Client: The target is a DNA gyrase inhibitor from Eubacteriales: MVEESSFSHGVTLDALDNAGKLITVENLDSFTVIYERKKGNYHQLPLEWCRFIEKYEHLATEETLYMECTIDDPTITDEDHCMYDLCQTVSSEQLVLKKNEHILLQNFQGGKYAAYHFKGFSQFLFMVYQEIFCRWFSKTGNQLDERRPIFDIYRLVGEDGYMEIDICFPLK

The starting nanobody is: EVQLVESGGGLVQAGGSLRLSCVASGINVRARRLAWYRQPPGNERDWVATIYRIYISYADSVKGRFTVSRDNAKNTLYLQMNSLEPEDTATYYCWDAKHDIWGQGTLVTVSS

Predicted complex (target, then binder):
Amino acid sequence: MVEESSFSHGVTLDALDNAGKLITVENLDSFTVIYERKKGNYHQLPLEWCRFIEKYEHLATEETLYMECTIDDPTITDEDHCMYDLCQTVSSEQLVLKKNEHILLQNFQGGKYAAYHFKGFSQFLFMVYQEIFCRWFSKTGNQLDERRPIFDIYRLVGEDGYMEIDICFPLK
Amino acid sequence: EVQLVESGGGLVQAGGSLRLSCVASGINVRARRLAWYRQPPGNERDWVATIYRIYISYADSVKGRFTVSRDNAKNTLYLQMNSLEPEDTATYYCWDAKHDIWGQGTLVTVSS
Repeated sequence: MVEESSFSHGVTLDALDNAGKLITVENLDSFTVIYERKKGNYHQLPLEWCRFIEKYEHLATEETLYMECTIDDPTITDEDHCMYDLCQTVSSEQLVLKKNEHILLQNFQGGKYAAYHFKGFSQFLFMVYQEIFCRWFSKTGNQLDERRPIFDIYRLVGEDGYMEIDICFPLK
Repeated sequence: EVQLVESGGGLVQAGGSLRLSCVASGINVRARRLAWYRQPPGNERDWVATIYRIYISYADSVKGRFTVSRDNAKNTLYLQMNSLEPEDTATYYCWDAKHDIWGQGTLVTVSS
């Protein structure tokens, strides 16, 4: 199973458009996630992921996606006190079979998303937001759907800060 | 039956690069806790790196120089080794933690 199976991969990007090379437009189905809200700085994130994955492994499949949703704006909230949700997808069939009062659930509304396919070290993530908000939206005419959250689908996270993630921006 | 087969070892000069492969059967590399270990000549096996789902960790001695990746379609785990030093000379092994299964290893020799 390829991680991008939840994204429709049929849109050909213009080869002359340098700004759009790492960005694809996808349509996602709605999905349900198990989540845990965490507080702290990004140095702890890889270890928090390791703990989260181990805790919910019994509900994971080959198709499970791992996601992070940032709750606090890091430009306002102190880095050591930022809150974020660590999430894994689950099917409704799994939830019916393994009900547990300690499991927190939330739903993410599907629809159209711009996915920025980032590979690199976390200190360079600001470049993604610059590209999307300063160039891509105006160039393509797309608009952020402010009613749905921005979330990151993780494919890889290392203790050294290297990551491979899809940063998903909901579109109107 | 779980089976791991390493390849890609060889002779390389210090400062060079090499990519090792570990082809798995009987398990899914996406879902399993897998690790690279290495055994320098005359020494015990040392942990190099672990991958589990999206999580990766590295031994301090290889951080910044070695990179683990995988190709789920080929059910293969990779170890990209850059800036190799003579101290990296070892037989490299792939390990499945759940079944305690090792591959046969692939020899890497780094000359000064």

Consultant: Every structure and binding outcome here is a computed prediction, with nothing measured.

Client: Numbering sequentially along each chain, what does Tyr52→Ser do in the binder's CDR2 loop?

Consultant: It gives a far poorer predicted binder. Tyr52 lies against Ile53, Glu54 and Glu57 on a target helix and hydrogen-bonds to Glu57. With serine, the model cannot place the nanobody reliably. Such a short side chain probably cannot cover that surface.

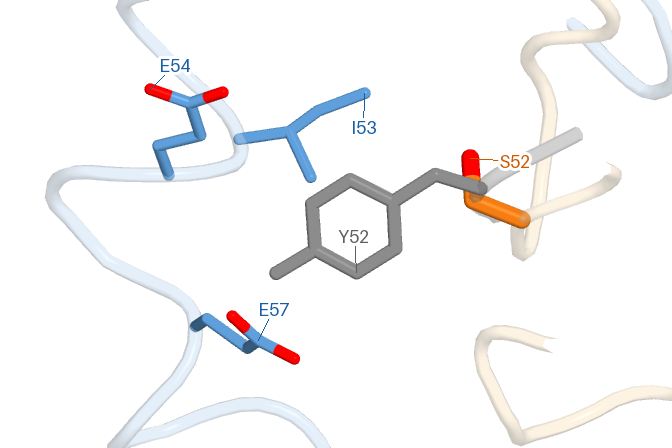
Tyr52→Ser, with the old side chain in gray, the new one in orange, and target Ile53, Glu54 and Glu57 in blue. These views use one predicted model apiece and draw its polar contacts as dashes; only those that persist from model to model count as bonds in the text.

Client: What about Ala31→Thr, in CDR1?

Consultant: That design is more likely to bind, by the model. Alanine only grazes target Glu57, whereas the larger threonine rests against Glu62 in a target loop, which may explain the gain. The mutation joins the parent sequence, the best design so far, on which each step builds.

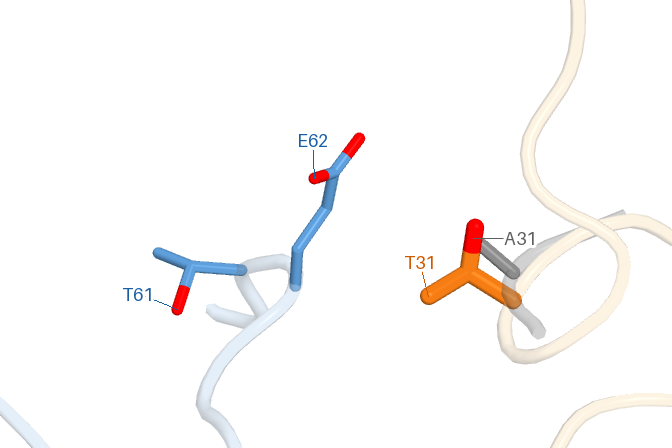
Ala31→Thr beside target Thr61 and Glu62.

Client: And Arg53→Thr, in CDR2?

Consultant: It is far inferior by the score. Threonine keeps arginine's contacts with target Ile53 and Tyr66, but loses the salt bridge to Glu57 and the hydrogen bond to the Thr61 backbone. Binder Arg30 picks up contacts with target Thr61 and Glu62 as binder Thr31 leaves Glu62, apparently a poor exchange.

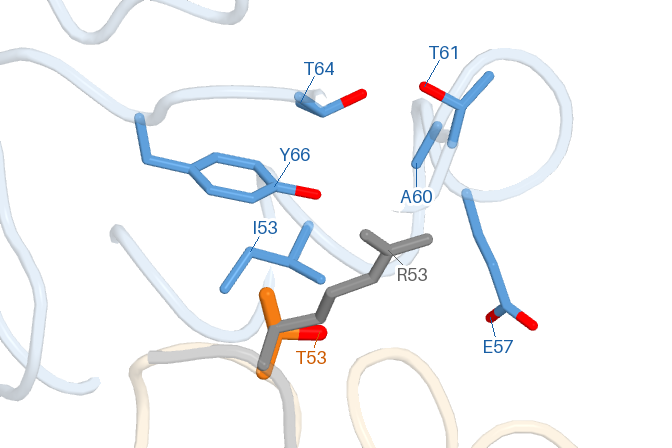
Arg53→Thr among target Ile53, Glu57, Thr61 and Tyr66.

Client: How does Ile54→Phe fare, next door in CDR2?

Consultant: By the model, it is much less likely to bind. Isoleucine nestles among target Trp49, Ile53, Tyr66, Tyr154, Arg155 and Val157, and its backbone hydrogen-bonds to that of Val157. Phenylalanine retains all this, and binder Tyr58 and Lys63 even gain polar contacts with target Glu159. The contacts don't explain the drop, though the bulkier ring may fit awkwardly.

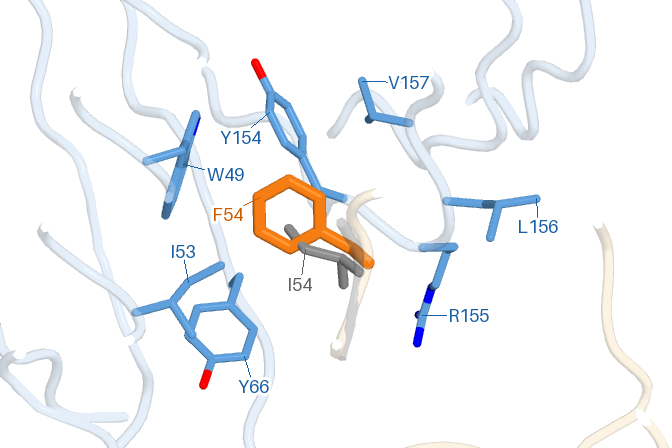
Ile54→Phe with target Trp49, Ile53, Tyr66, Tyr154, Arg155 and Val157.

Client: What comes of Arg30→Tyr, in CDR1?

Consultant: A better predicted binder, which becomes the parent sequence. Arginine hydrogen-bonds to the target backbone at Glu62 and Thr64, while tyrosine only brushes those residues and Tyr66. The design improves despite giving up hydrogen bonds, so this position's contacts leave the gain unexplained.

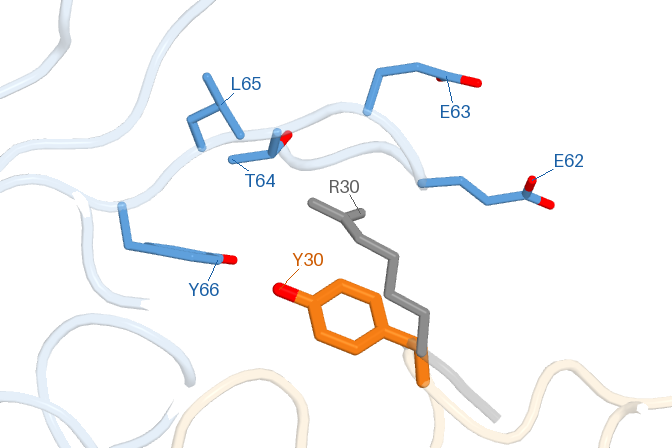
Arg30→Tyr near target Glu62, Thr64 and Tyr66.

Client: What happens with Arg53→Ile?

Consultant: The result is a much poorer predicted binder. Isoleucine still touches target Ile53 and Tyr66, but its hydrocarbon side chain cannot reproduce the Glu57 salt bridge or the hydrogen bonds arginine now makes to both Thr61 and Tyr66. Packing also shifts around binder Thr31, Ile54 and Tyr55. Together with the threonine result, this suggests that arginine's long reach and charged tip matter.

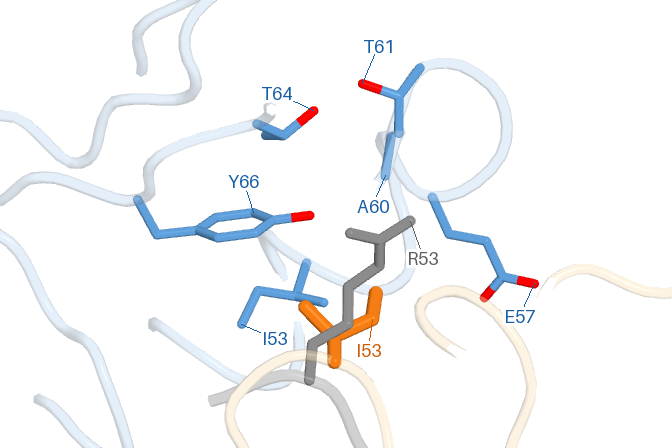
Arg53→Ile with target Ile53, Glu57, Thr61 and Tyr66.

Client: And Tyr55→Phe, in CDR2?

Consultant: By the score, it is far inferior. Tyrosine lies against target Pro46, Cys50 and Glu159, and hydrogen-bonds to Glu159. Without the hydroxyl, the ring sits against target Trp49, Cys50 and Ile53 instead, and binder Tyr52 loses contact with target Glu54. The hydroxyl plausibly holds the ring in position.

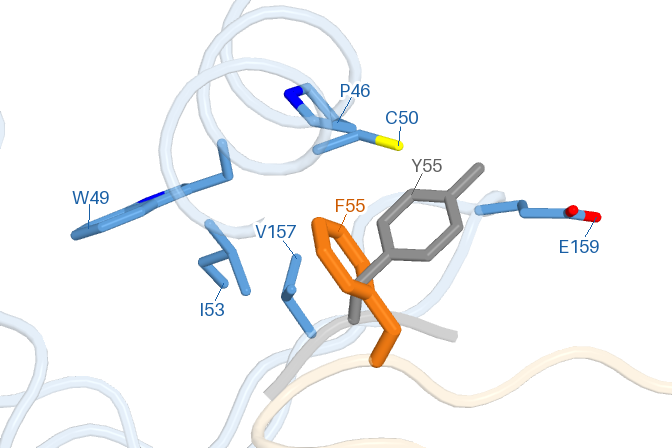
Tyr55→Phe among target Pro46, Trp49, Cys50, Ile53 and Glu159.

Client: Where does Tyr52→Lys lead?

Consultant: To a design less likely to bind, by the model. Lysine trades the ring's packing and hydrogen bond for a salt bridge with target Glu54. Elsewhere, binder Asn28 and Arg53 each lose a hydrogen bond, while Tyr30 and Tyr58 gain contacts. A positive charge suits this acidic helix, perhaps explaining why lysine costs less than serine, but it seems no substitute for the ring.

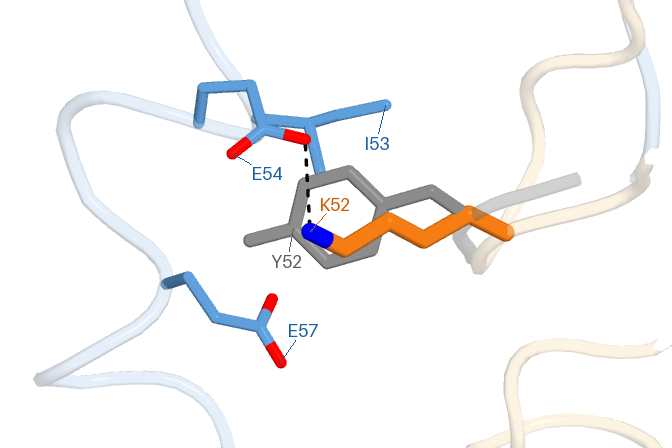
Tyr52→Lys beside target Ile53, Glu54 and Glu57.

Client: What does Arg33→Lys do, in CDR1?

Consultant: It is about level by the score, so the parent sequence keeps arginine. Both side chains form a salt bridge with target Glu54, suggesting that either positive group serves.

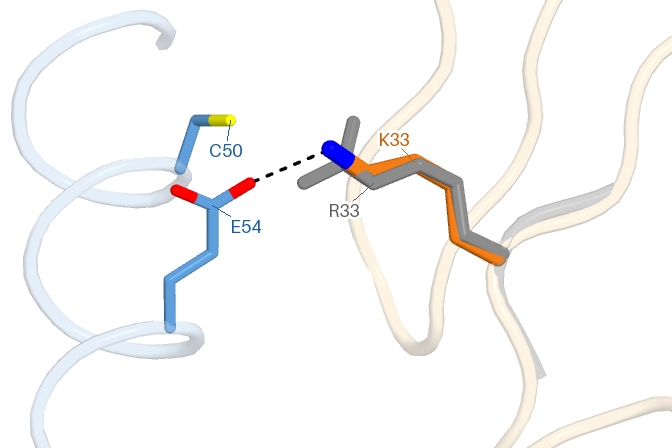
Arg33→Lys near target Cys50 and Glu54.

Client: How about Thr31→His?

Consultant: That makes a poorer predicted binder. Threonine's contact with target Glu62 disappears, and histidine merely skims Glu57, as alanine does. Binder Arg53 also loses its hydrogen bond to target Tyr66. Threonine's advantage therefore seems to come from fit rather than size alone.

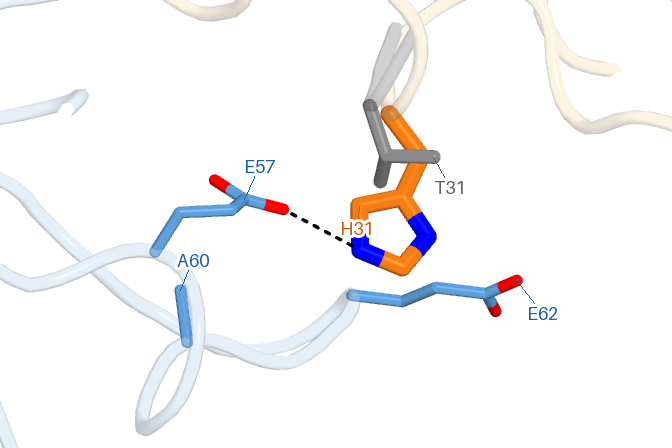
Thr31→His with target Glu57, Ala60 and Glu62.

Client: The next step is Ser57→Gly, in CDR2. How does it compare?

Consultant: It is superior by the score and enters the parent sequence. Serine rests against target Glu159, which glycine hardly reaches. However, binder Tyr58 gains a hydrogen bond from its backbone to Glu159, and both Tyr58 and framework Lys63 now contact target Asp160. Removing the side chain may let these binder residues settle closer to the acidic loop.

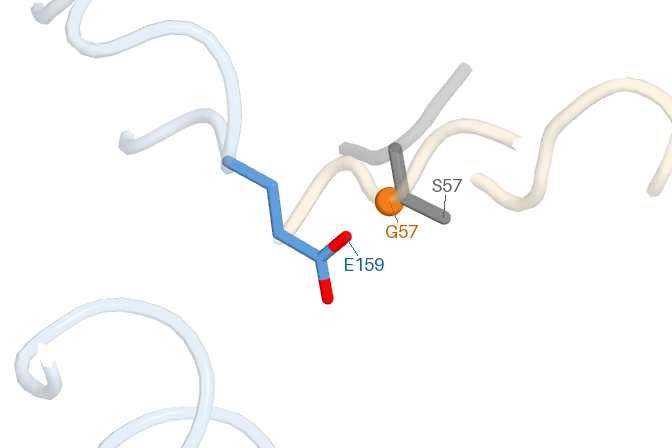
Ser57→Gly beside target Glu159.

Client: And Ile54→Thr?

Consultant: That variant is far less likely to bind, by the model. No dependable bound arrangement emerges, so its contacts are unknown. Threonine is branched like isoleucine but smaller and polar, probably a poor match for the largely hydrophobic pocket around target Trp49, Tyr66 and Val157.

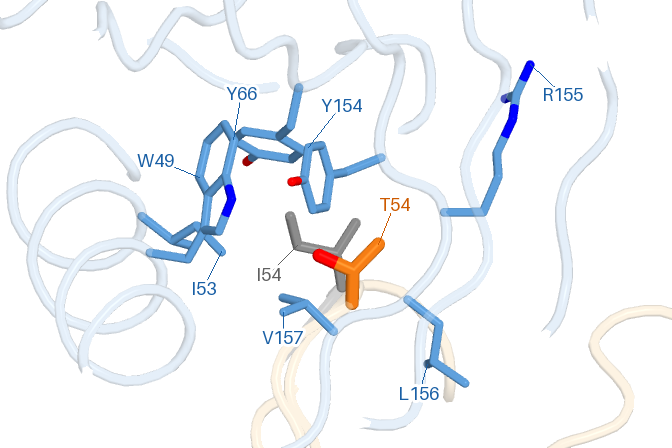
Ile54→Thr laid onto the parent's pose, among target Trp49, Ile53, Tyr66, Tyr154 and Val157.

Client: What about Val29→Ala, in CDR1?

Consultant: It is a comparable predicted binder, and valine stays. Neither residue has a lasting contact with the target. Binder Asn28 gains some packing against target Glu62, with no evident benefit.

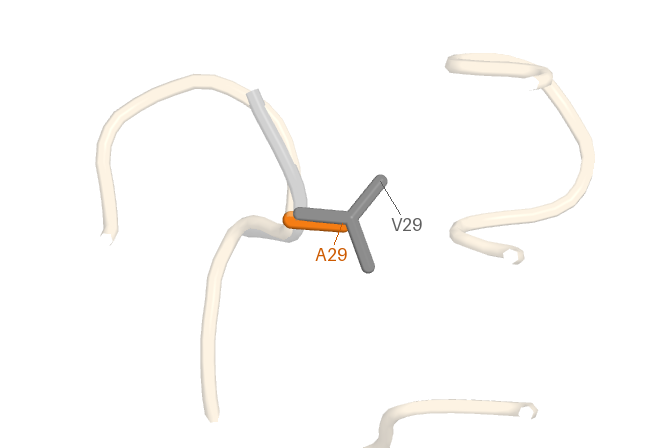
Val29→Ala, with no target residue close enough to draw.

Client: How does Tyr55→Leu turn out?

Consultant: It is inferior by the score. Leucine contacts target Trp49, Cys50 and Ile53, giving up Pro46 and the hydrogen bond to Glu159. Binder Tyr52 and Arg53 also lose some packing against the helix. Hydrophobic contact appears to replace only part of what tyrosine supplies.

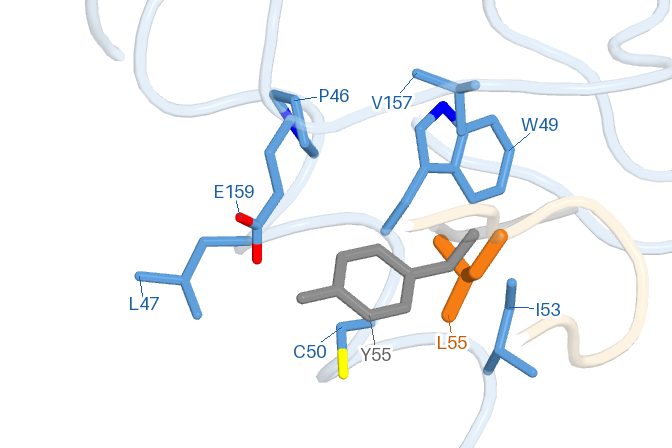
Tyr55→Leu among target Pro46, Trp49, Cys50, Ile53 and Glu159.

Client: And Tyr55→Asn?

Consultant: This is a far poorer predicted binder. Of tyrosine's target partners, asparagine keeps only Cys50. Binder Tyr52 loses packing against target Glu54 and Glu57, and binder Ile56 loses its backbone hydrogen bond with target Glu159. Asparagine can donate hydrogen bonds, but is probably too short to span this site.

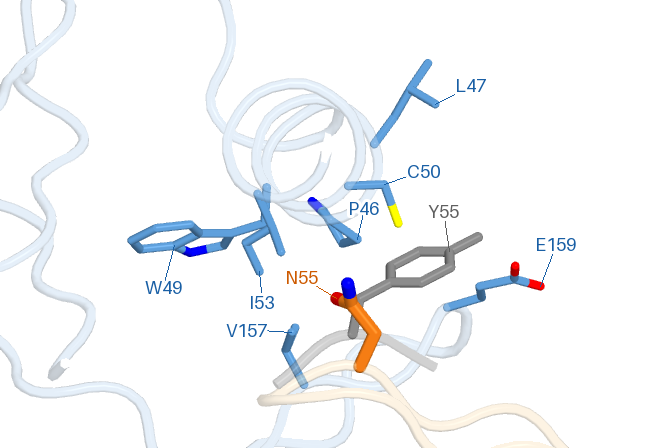
Tyr55→Asn with target Pro46, Cys50 and Glu159.

Client: What does Tyr55→Phe do now that the parent sequence carries Gly57?

Consultant: It is again much less likely to bind, by the model. The ring exchanges target Pro46 and Glu159 for Trp49 and Ile53. In the binder, Arg33 loses its salt bridge and Tyr52 some packing, although Tyr30 and Lys63 gain contacts. Every replacement tried here loses tyrosine's hydrogen bond to target Glu159, which points to its importance, but the contacts don't clearly show why leucine suffers least.

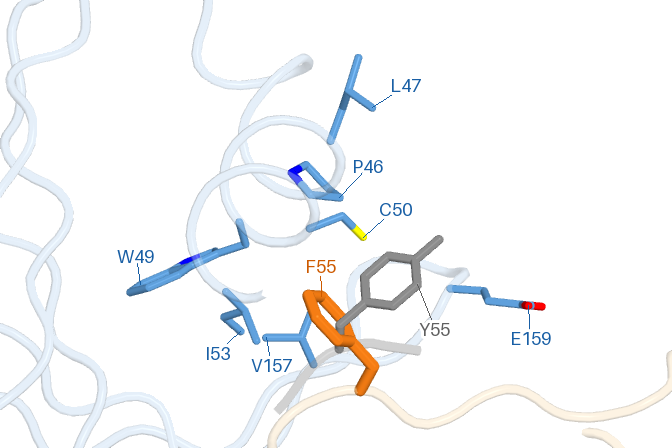
Tyr55→Phe beside target Pro46, Trp49, Cys50, Ile53 and Glu159.

Client: Which design comes out best overall?

Consultant: The one carrying Ala31→Thr + Arg30→Tyr + Ser57→Gly. It is a far better predicted binder than the starting nanobody, and its interface is modelled with confidence.

Its sequence is: EVQLVESGGGLVQAGGSLRLSCVASGINVYTRRLAWYRQPPGNERDWVATIYRIYIGYADSVKGRFTVSRDNAKNTLYLQMNSLEPEDTATYYCWDAKHDIWGQGTLVTVSS

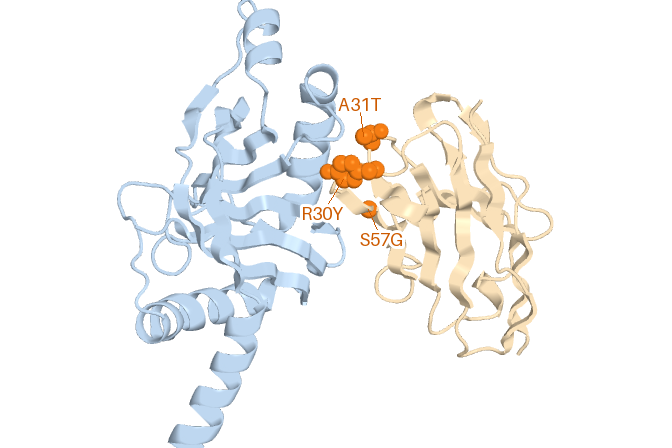
The whole final complex, with the target in pale blue, the binder in pale orange, and side chains that differ from the start as orange spheres.

Client: So what does this target want from a binder?

Consultant: The predictions favor an interface carried by CDR2. Binder Tyr52 covers the target helix around Ile53 and Glu57, and binder Arg53 pairs with Glu57 while hydrogen-bonding to Thr61 and Tyr66. Binder Ile54 supplies a medium-sized aliphatic side chain for the hydrophobic pocket, and Tyr55 stretches from target Pro46 and Cys50 to Glu159. The backbones of binder Ile54 and Ile56 also hydrogen-bond to the target strand at Val157.

Around that core, the model favors binder tyrosine over arginine at 30, threonine at 31 against target Glu62, a positive residue at 33 facing target Glu54, and glycine at 57 beside the acidic loop. The predicted gains all come from these margins. The changes to avoid, by these predictions, are removing the ring at 52, putting a short neutral residue at 53, making 54 aromatic or polar, and losing the hydroxyl-bearing ring at 55.